Scientist: The target is a phage tail assembly protein from Flavobacteriales: MSYDLQALKAQHGNKLSELKFTTSEDQELTFVLKKPTRSVIEAIALLKSDSSKTSKASKIMLANCVVAGPMEELEDGEVYATVLEVVGKLFTKASFEVKKL

The starting binder is a nanobody, numbered sequentially along its chain: QVQLQESGGGLVQAGGSLRLSCAASGGTISTYTMAWFRQAPGKAREFAAGISSSGGSTDYEDSVKGRFTISRDNAKNTMYLQMNSLKPEDTAVYYCAAILSDSPNPRLPESFLDYWGKGTQVTVSS

In silico complex, binder last:
């Protein structure tokens, strides 16, 4: 898969990540990822308060974070789980320190 | 809790045109990626056209490209499909669908779409 990195950066900013992996069936896939926006994080937070909405929250996360790649391959469970795991790990944690003044 | 309702289907001669509408209620569509899918008799439901939340990006199935135009009017909370130069093979039930996304990618897998209309029949006679 090829993509125009310069066009993607113009659309989404410079904070893009590339994910490459090989499926258990020897298919090599590439996706380009971005961090979710605040509005997406807020929507997901509301959905995660309802355990029956976990799949909906995951789909919204992927729809908003995957900016390039073979989207049809996300119908496959292995591909879906892999991309979701990377998005979750790559973009969900900040380092912080709290100090009372 | 967005609810979608299609309209504008019907019977049309080959070469004719129809405009489908998808009216949304229960929420605004301004932050939603939306799409039209179609299901011909005896076949799986397939992507026809998609549009990003801003309307700035669109994509089409190859067989409809150049003949169909997807558009949206976020102020009216409505998406449209203008279908020109209709062919008998365009005969199908047409569904509108949506998911919360501000990504410019207008084409998402069918299983990603959270909200679906009930469908509207389009029949193209030869």
């Amino acid at each position: 898969m090829s993509y125009d990195l310069q066009a993607l950066k113009a659309q989404h900013g410079n904070k893009l990540s590339e994910l490459k992996f090989t499926t258990s069936e020897d298919q090599e896939l590439t996706f380009v990822l971005k961090k979710p926006t605040r509005s997406v994080i807020e929507a997901i937070a509301l959905l995660k308060s309802d355990s029956s909405k976990t799949s909906k929250a995951s789909k919204i996360m992927l729809a908003n974070c995957v900016v390039a790649g073979p989207m049809e391959e996300l119908e496959d469970g292995e591909v879906y789980a892999t991309v979701l795991e990377v998005v979750g790990k790559l973009f969900t944690k900040a380092s912080f320190e709290v100090k009372k003044l | 809790q967005v609810q979608l309702q299609e309209s504008g289907g019907g019977l049309v001669q080959a070469g004719g045109s129809l405009r489908l509408s998808c009216a949304a209620s229960g929420g605004t569509i301004s932050t939603y990626t939306m799409a039209w899918f179609r299901q011909a008799p005896g076949k799986a439901r397939e992507f026809a056209a998609g549009i990003s939340s801003s309307g700035g990006s669109t994509d089409y199935e190859d067989s409809v490209k150049g003949r169909f135009t997807i558009s949206r009017d976020n102020a009216k909370n409505t998406m449209y499909l203008q279908m020109n130069s209709l062919k008998p093979e365009d005969t199908a039930v047409y569904y509108c669908a949506a998911i919360l996304s501000d990504s410019p990618n207008p084409r998402l897998p069918e299983s990603f779409l959270d909200y679906w209309g009930k469908g509207t029949q389009v029949t193209v006679s030869s």

Where do they meet?

Colleague: The nanobody's CDR3 loop lies across a mostly helical surface, including the target's Lys56 to Asn64 stretch, Met71 and Glu75. The structures and binding effects we discuss are computed inferences, not observations. Each mutant is made from the best design so far and compared with it.

Scientist: The first mutant has D102L and R107E. Asp102 hydrogen-bonds to the target's Thr37 and Asn64, and Arg107 forms a salt bridge with its Glu72. Tell me if the pair compromises binding.

Colleague: Yes, predicted binding is badly compromised, and no reliable pose emerges. Leucine has no side-chain hydrogen bond to offer, and glutamate would repel Glu72. Either could be responsible.

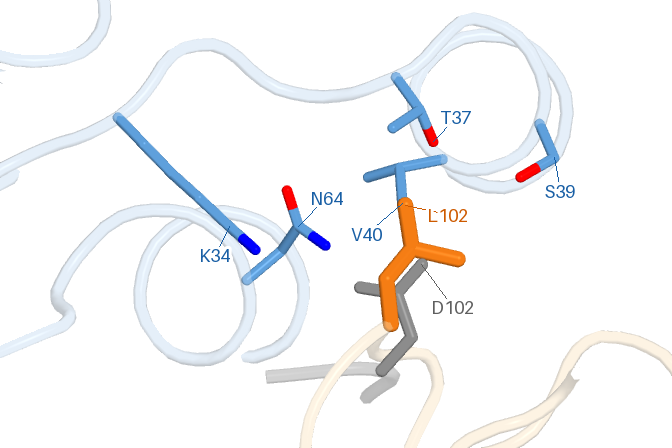
D102L beside the target's Thr37 and Asn64, with the old side chain gray, the new one orange and target residues blue. Here and below, any dashes link polar atoms that lie close in one sampled model; the text counts only contacts that most of the models share.

Scientist: Ile99 rests against the target's Lys59 and Ile60. Could I99V boost binding?

Colleague: No, it is predicted to reduce binding sharply, leaving the placement uncertain. Valine is just one carbon smaller, so this pose may depend on a close fit there.

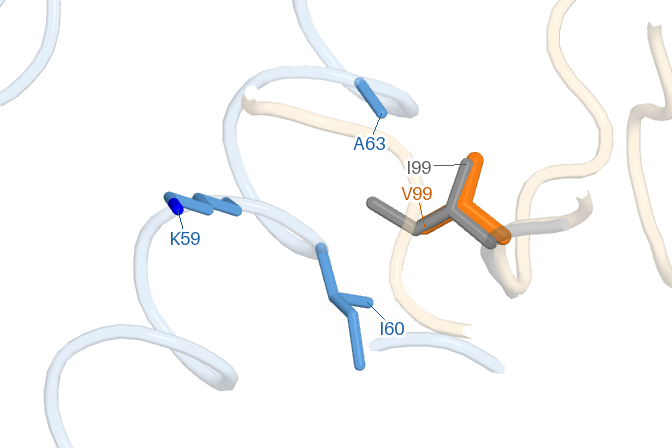
I99V with the target's Lys59, Ile60 and Ala63.

Scientist: Pro109 sits against the target's Met71 and Glu75, while Glu110 only grazes Glu75. Are P109F and E110R together expected to increase affinity?

Colleague: No, a large decrease is expected, with no clear binding arrangement. Arginine might seem suited to this acidic patch, but phenylalanine adds bulk and removes proline's backbone restraint. Their effects can't be separated.

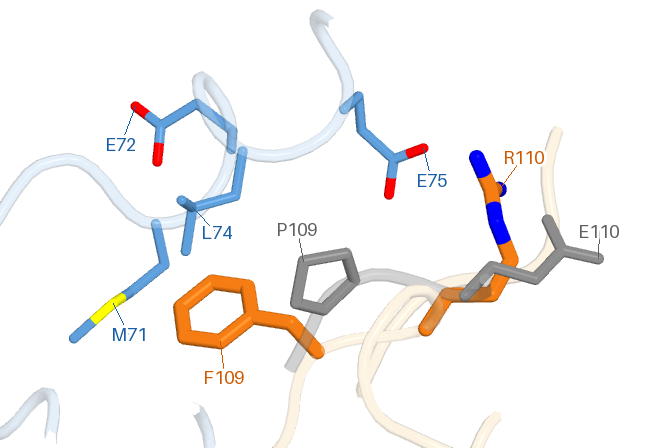
P109F and E110R near the target's Met71, Glu72 and Glu75.

Scientist: Next, P109N takes that same proline off Met71 and Glu75, and D114Y replaces an aspartate touching the target's Lys56. Is this a tighter or a looser binder than the best design so far?

Colleague: Much looser, by prediction, and its position is unresolved. Asparagine is a polar partner for greasy Met71, and tyrosine gives up a negative charge beside a lysine. Both may hurt.

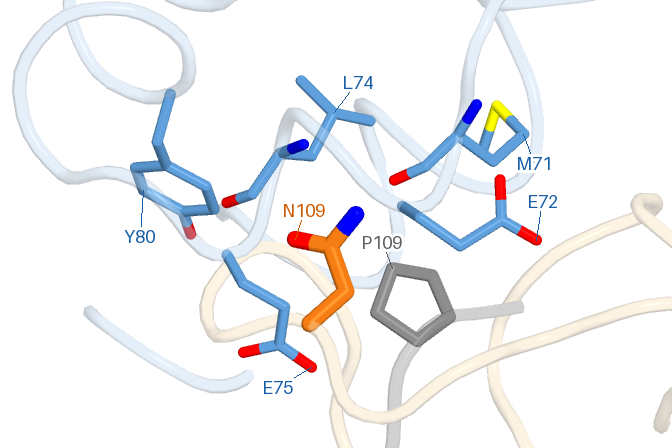
P109N laid onto the earlier design's pose, with the target's Met71, Leu74 and Glu75.

Scientist: Is the binder improved by D102N with N105W? Asp102 bonds to the target's Thr37 and Asn64, and Asn105 brushes its Val66 and Met71.

Colleague: It appears not. Computed binding worsens greatly, and no pose is convincing. Tryptophan may be too large for the space, though the lost charge at 102 could also matter.

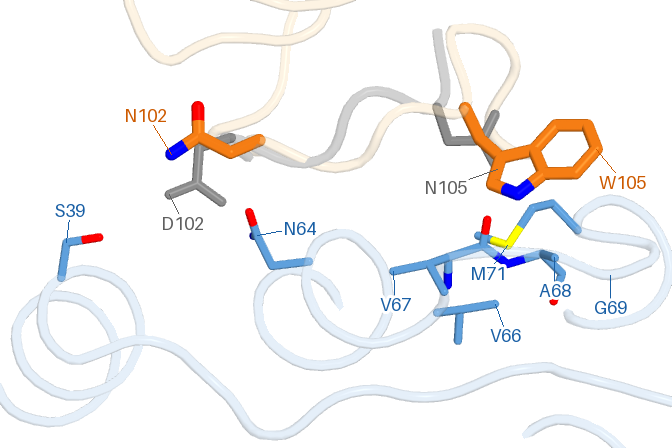
N105W and D102N with the target's Asn64, Val66, Val67 and Met71.

Scientist: Ser103 lightly touches the target's Ala63, Asn64 and Val66. Tell me if S103L compromises binding.

Colleague: No, predicted binding is intact, at about the same level. Leucine settles against the target's Asn64, Cys65 and Val67, so there seems to be room, but the extra contact brings no clear gain. Serine stays.

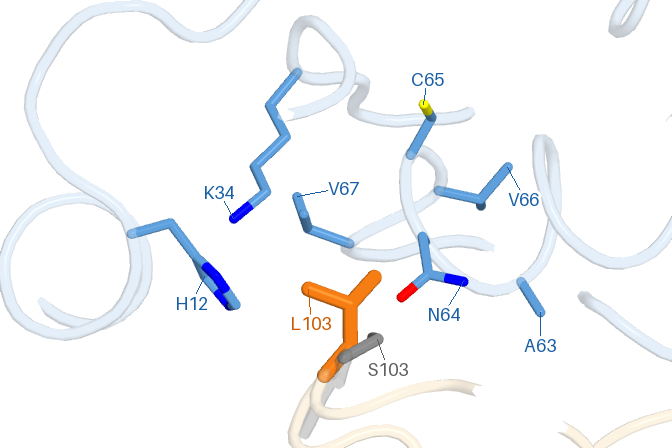
S103L among the target's Asn64, Cys65 and Val67.

Scientist: Ile29, in CDR1, has no lasting contact with the target. Could I29L boost binding?

Colleague: No, predicted binding stays about level. Leucine makes no steady contact either, which fits a mild swap away from the interface. The starting design remains the best so far.

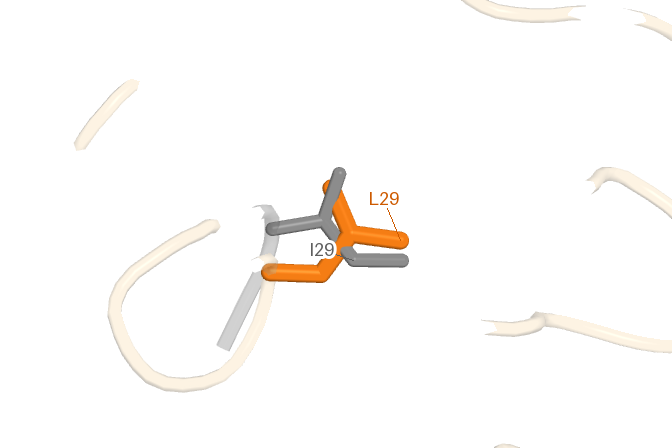
I29L, with no target residue close enough to draw.

Scientist: Now D102T with P104A. Asp102 has its bonds to the target's Thr37 and Asn64, and Pro104 leans on its His12. Is affinity expected to increase?

Colleague: Yes, an increase is expected, and both mutations carry forward. Thr102 loses Thr37 but keeps the backbone bond to Asn64. Ala104 touches the target's Gln11, and the binder's Ser103 gains a hydrogen bond to the target's Ala63 backbone. The loop may settle more comfortably, though neither mutation can be credited alone.

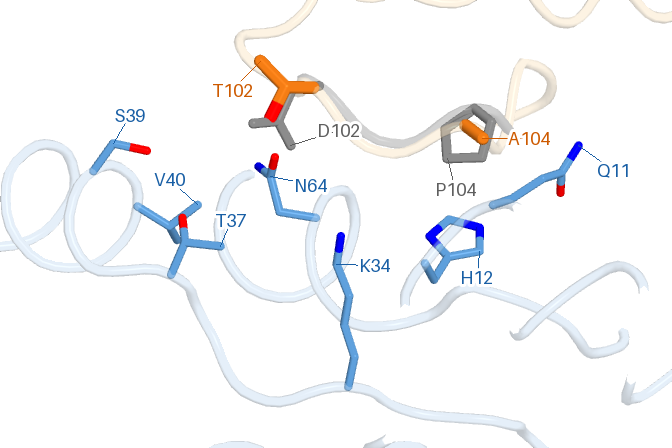
D102T and P104A with the target's Gln11, His12, Thr37 and Asn64.

Scientist: Take P109G alone, removing the ring that meets the target's Met71 and Glu75. Tighter or looser than the best design so far?

Colleague: Far looser in the prediction, with no dependable pose. This isolates the proline. Since glycine adds no bulk, the likely cost is lost packing, lost rigidity or both, which could also apply to the earlier replacements here.

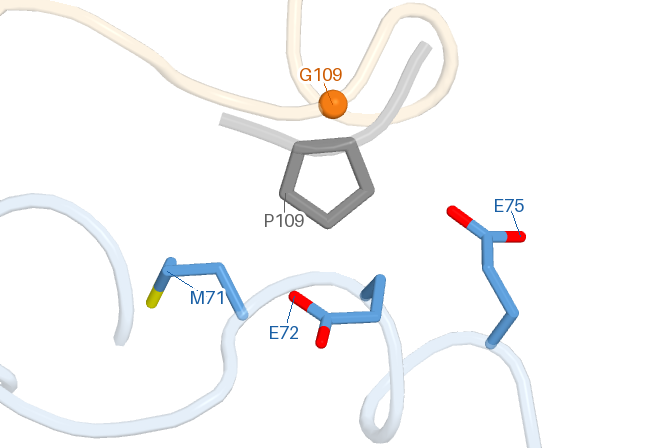
P109G next to the target's Met71, Glu72 and Glu75.

Scientist: Phe112 nestles among the target's Lys59, Leu62, Leu74 and Tyr80. Is the binder improved by F112P?

Colleague: It appears not. Predicted binding drops steeply, and the binder can't be placed with confidence. Proline probably cannot fill that largely hydrophobic pocket, and it may distort the backbone.

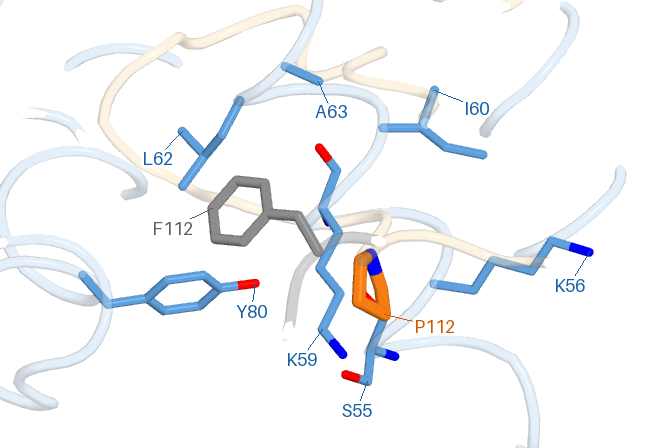
F112P laid onto the earlier design's pose, with the target's Lys59, Leu62 and Tyr80.

Scientist: F112R changes the same pocket residue, and D114F replaces the aspartate against the target's Lys56. Tell me if they compromise binding.

Colleague: Yes, severely in the model, which finds no trustworthy arrangement. Arginine would put a positive charge among leucines and beside Lys59, while phenylalanine removes an acid near Lys56. Either is a plausible cause.

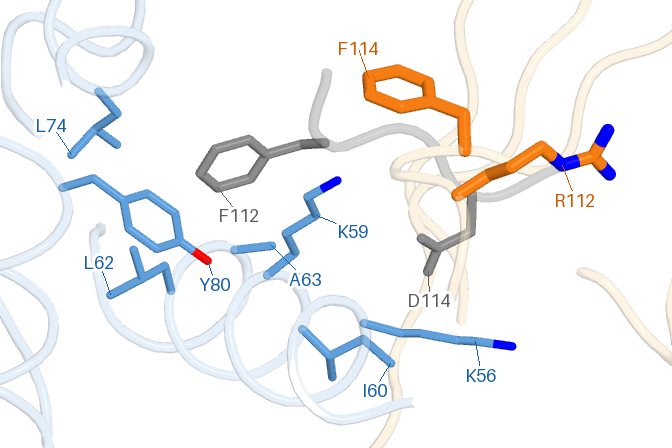
F112R and D114F laid onto the earlier design's pose, with the target's Lys56, Lys59, Leu62 and Tyr80.

Scientist: Leu100 contacts the target's Ile60, and its backbone hydrogen-bonds to Asn64. Could L100Y boost binding?

Colleague: Yes, it is predicted to, and this becomes the best design so far. Tyrosine keeps those contacts and reaches the target's Val40 and Ala43. The binder's Asn105 also engages the target's Val66 backbone and Val67, and Arg107 regains its salt bridge to Glu72. Wider hydrophobic coverage may help in this pose.

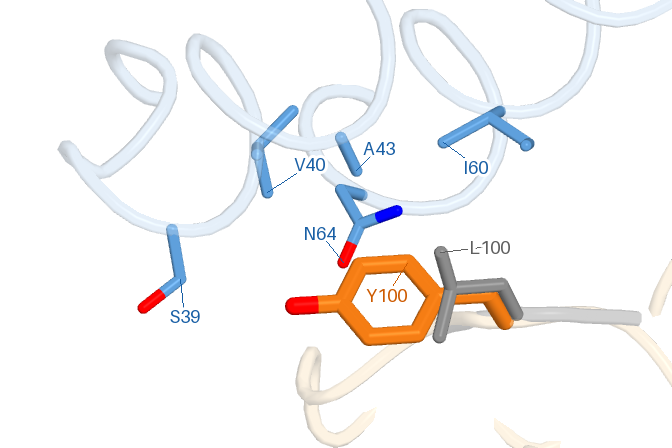
L100Y with the target's Val40, Ala43, Ile60 and Asn64.

Scientist: That tyrosine now covers Val40, Ala43 and Ile60, and Tyr115 hydrogen-bonds to the target's Lys56. Are Y100F and Y115F expected to increase affinity?

Colleague: No, essentially no change is expected. Phe100 keeps the same neighbors and adds the target's Ser39, while Phe115 only skims Lys56. Neither hydroxyl seems essential, but both tyrosines stay.

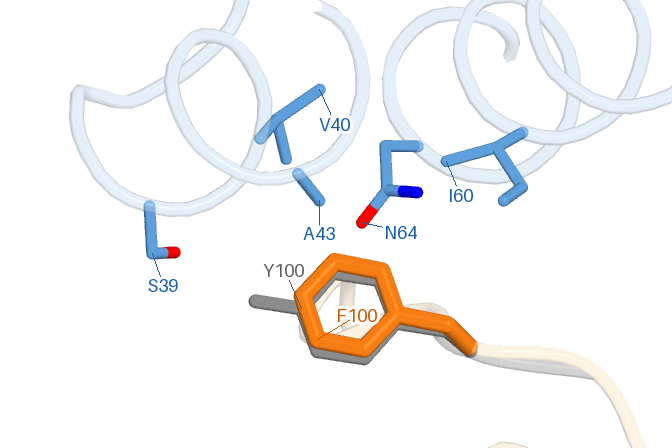
Y100F with the target's Ser39, Val40, Ala43 and Ile60.

Scientist: Next come N105Y and P109M. Asn105 bonds to the target's Val66 backbone and touches Val67, and Pro109 still meets Met71 and Glu75. Tighter or looser?

Colleague: The prediction is much looser, with the pose in doubt. Losing the proline might be enough, given P109G, and tyrosine could also disrupt Asn105's hydrogen bond.

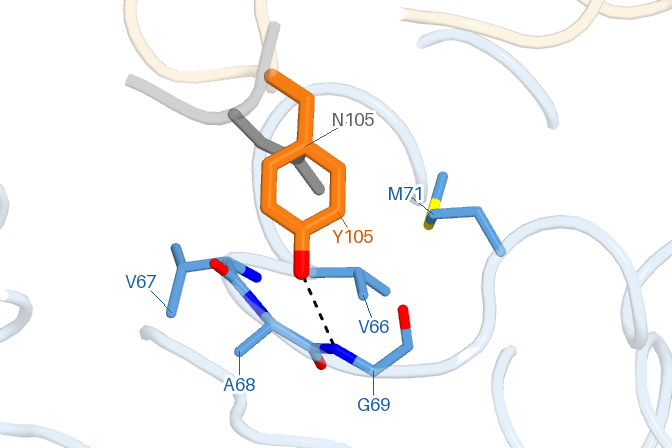
N105Y beside the target's Val66, Val67 and Met71.

Scientist: Ala104 touches the target's Gln11 and His12. Ser111 bonds to its Lys59 and Glu75 through the backbone, and to Glu75 through the hydroxyl. Is the binder improved by A104L with S111E?

Colleague: It appears not; modelled binding is far worse. Glu111 loses the bonds to Glu75 and puts a like charge beside it, a probable penalty. Leu104 retains only Gln11, and the binder's Asn105 and Arg107 lose their recent gains, so the leucine may contribute too.

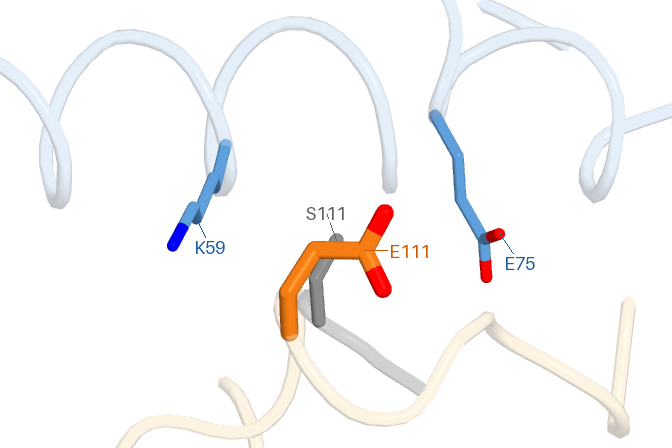
S111E with the target's Lys59 and Glu75.

Scientist: Consider Y100G with L108V. Tyr100 spans the target's Val40, Ala43 and Ile60 and bonds to Asn64, while Leu108 rests on its Ala63. Tell me if these compromise binding.

Colleague: They don't. Predicted binding strengthens greatly, making this the best design so far. Gly100 hardly reaches Ile60, Val108 has no steady contact, and the binder's Ile99 leaves the target's Lys59 and Ile60. Instead, Ser101 meets Ile60, Thr102 adds a side-chain bond to Asn64, and Ser103 lies against Ala63.

Scientist: How does that square with tyrosine helping earlier?

Colleague: The loop seems to reseat. Tyrosine suited the earlier pose, whereas smaller residues may permit a different, closer fit. We can't tell which mutation drives it.

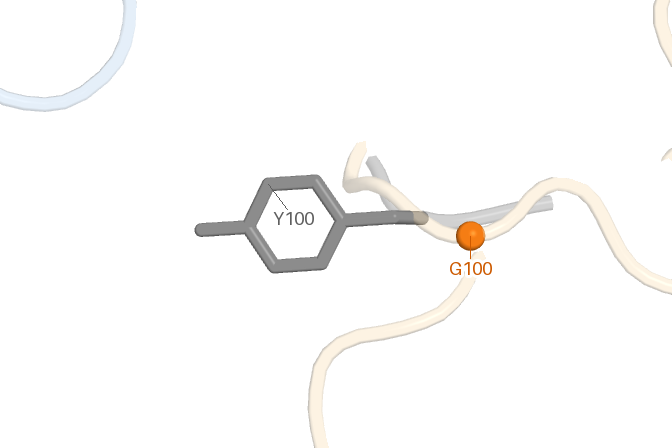
Y100G, with the old binder laid onto the new pose and no target residue close enough to draw.

Scientist: Ala104 now makes backbone hydrogen bonds with the target's His12 and Ala63, and touches Asn64 and Val67. Could A104P, restoring the original proline, boost binding?

Colleague: No, it is expected to reduce binding a great deal. Proline contacts the target's His12, Lys34, Asn64 and Val67, but both backbone bonds vanish, and Ile99 returns to its old partners. Proline has no amide hydrogen to donate, so it probably conflicts with this pose even though the starting one accommodated it.

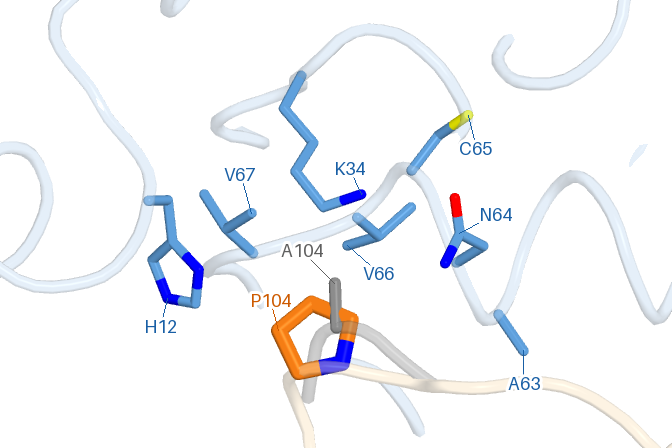
A104P with the target's His12, Lys34, Ala63, Asn64 and Val67.

Scientist: T102Y replaces the threonine bonded to the target's Asn64, and A104G trims the alanine bonded to its His12 and Ala63. Is an increase in affinity expected?

Colleague: No, a large decrease is expected. Tyr102 trades its Asn64 bonds for contact with the target's Ala63 and Met71. Gly104 bonds to the Val66 backbone instead, and the binder's Ser103 takes over bonds to Ala63 and Asn64. The loop appears to slip into a poorer alignment, through either mutation or both.

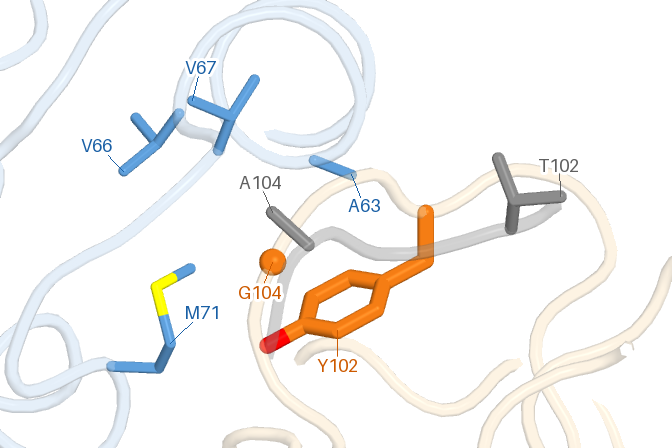
A104G and T102Y, with the old binder laid onto the new pose, near the target's Ala63, Val66, Val67 and Met71.

Scientist: Which design comes out best overall?

Colleague: The one carrying L100G, D102T, P104A and L108V. It has a confidently modelled interface and is predicted to bind far better than the start. Its sequence is: QVQLQESGGGLVQAGGSLRLSCAASGGTISTYTMAWFRQAPGKAREFAAGISSSGGSTDYEDSVKGRFTISRDNAKNTMYLQMNSLKPEDTAVYYCAAIGSTSANPRVPESFLDYWGKGTQVTVSS

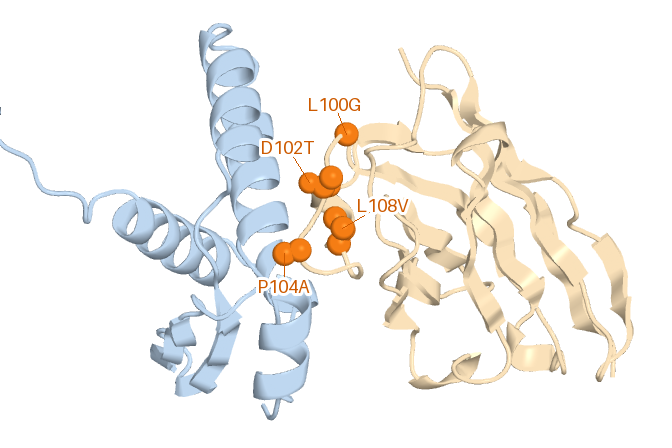
The final complex, with the target pale blue, the binder pale orange and side chains that differ from the start as orange spheres.

Scientist: So what does this target want from a binder?

Colleague: The predictions favor a CDR3 that lies close and bonds extensively through its backbone. Small polar residues, Ser101 and Thr102, hydrogen-bond to the target's Asn64. Alanine at 104 bonds with its His12 and Ala63, and Asn105 with its Val67 backbone. Further along, they favor proline at 109 against the target's Met71 and Leu74, serine at 111 bonding to Glu75, and phenylalanine at 112 among Lys59, Leu62 and Tyr80. From CDR2, Ser57 adds a bond to the target's Gln11.

They argue against replacing Pro109 or Phe112, or putting proline at 104 in the final pose. An acid at 111 and bulky residues at 102 or 105 also look unfavorable, though those appear only in paired mutations. Size at 100 depends on context: an aromatic ring serves the earlier pose, but the best predicted fit pairs glycine there with valine at 108.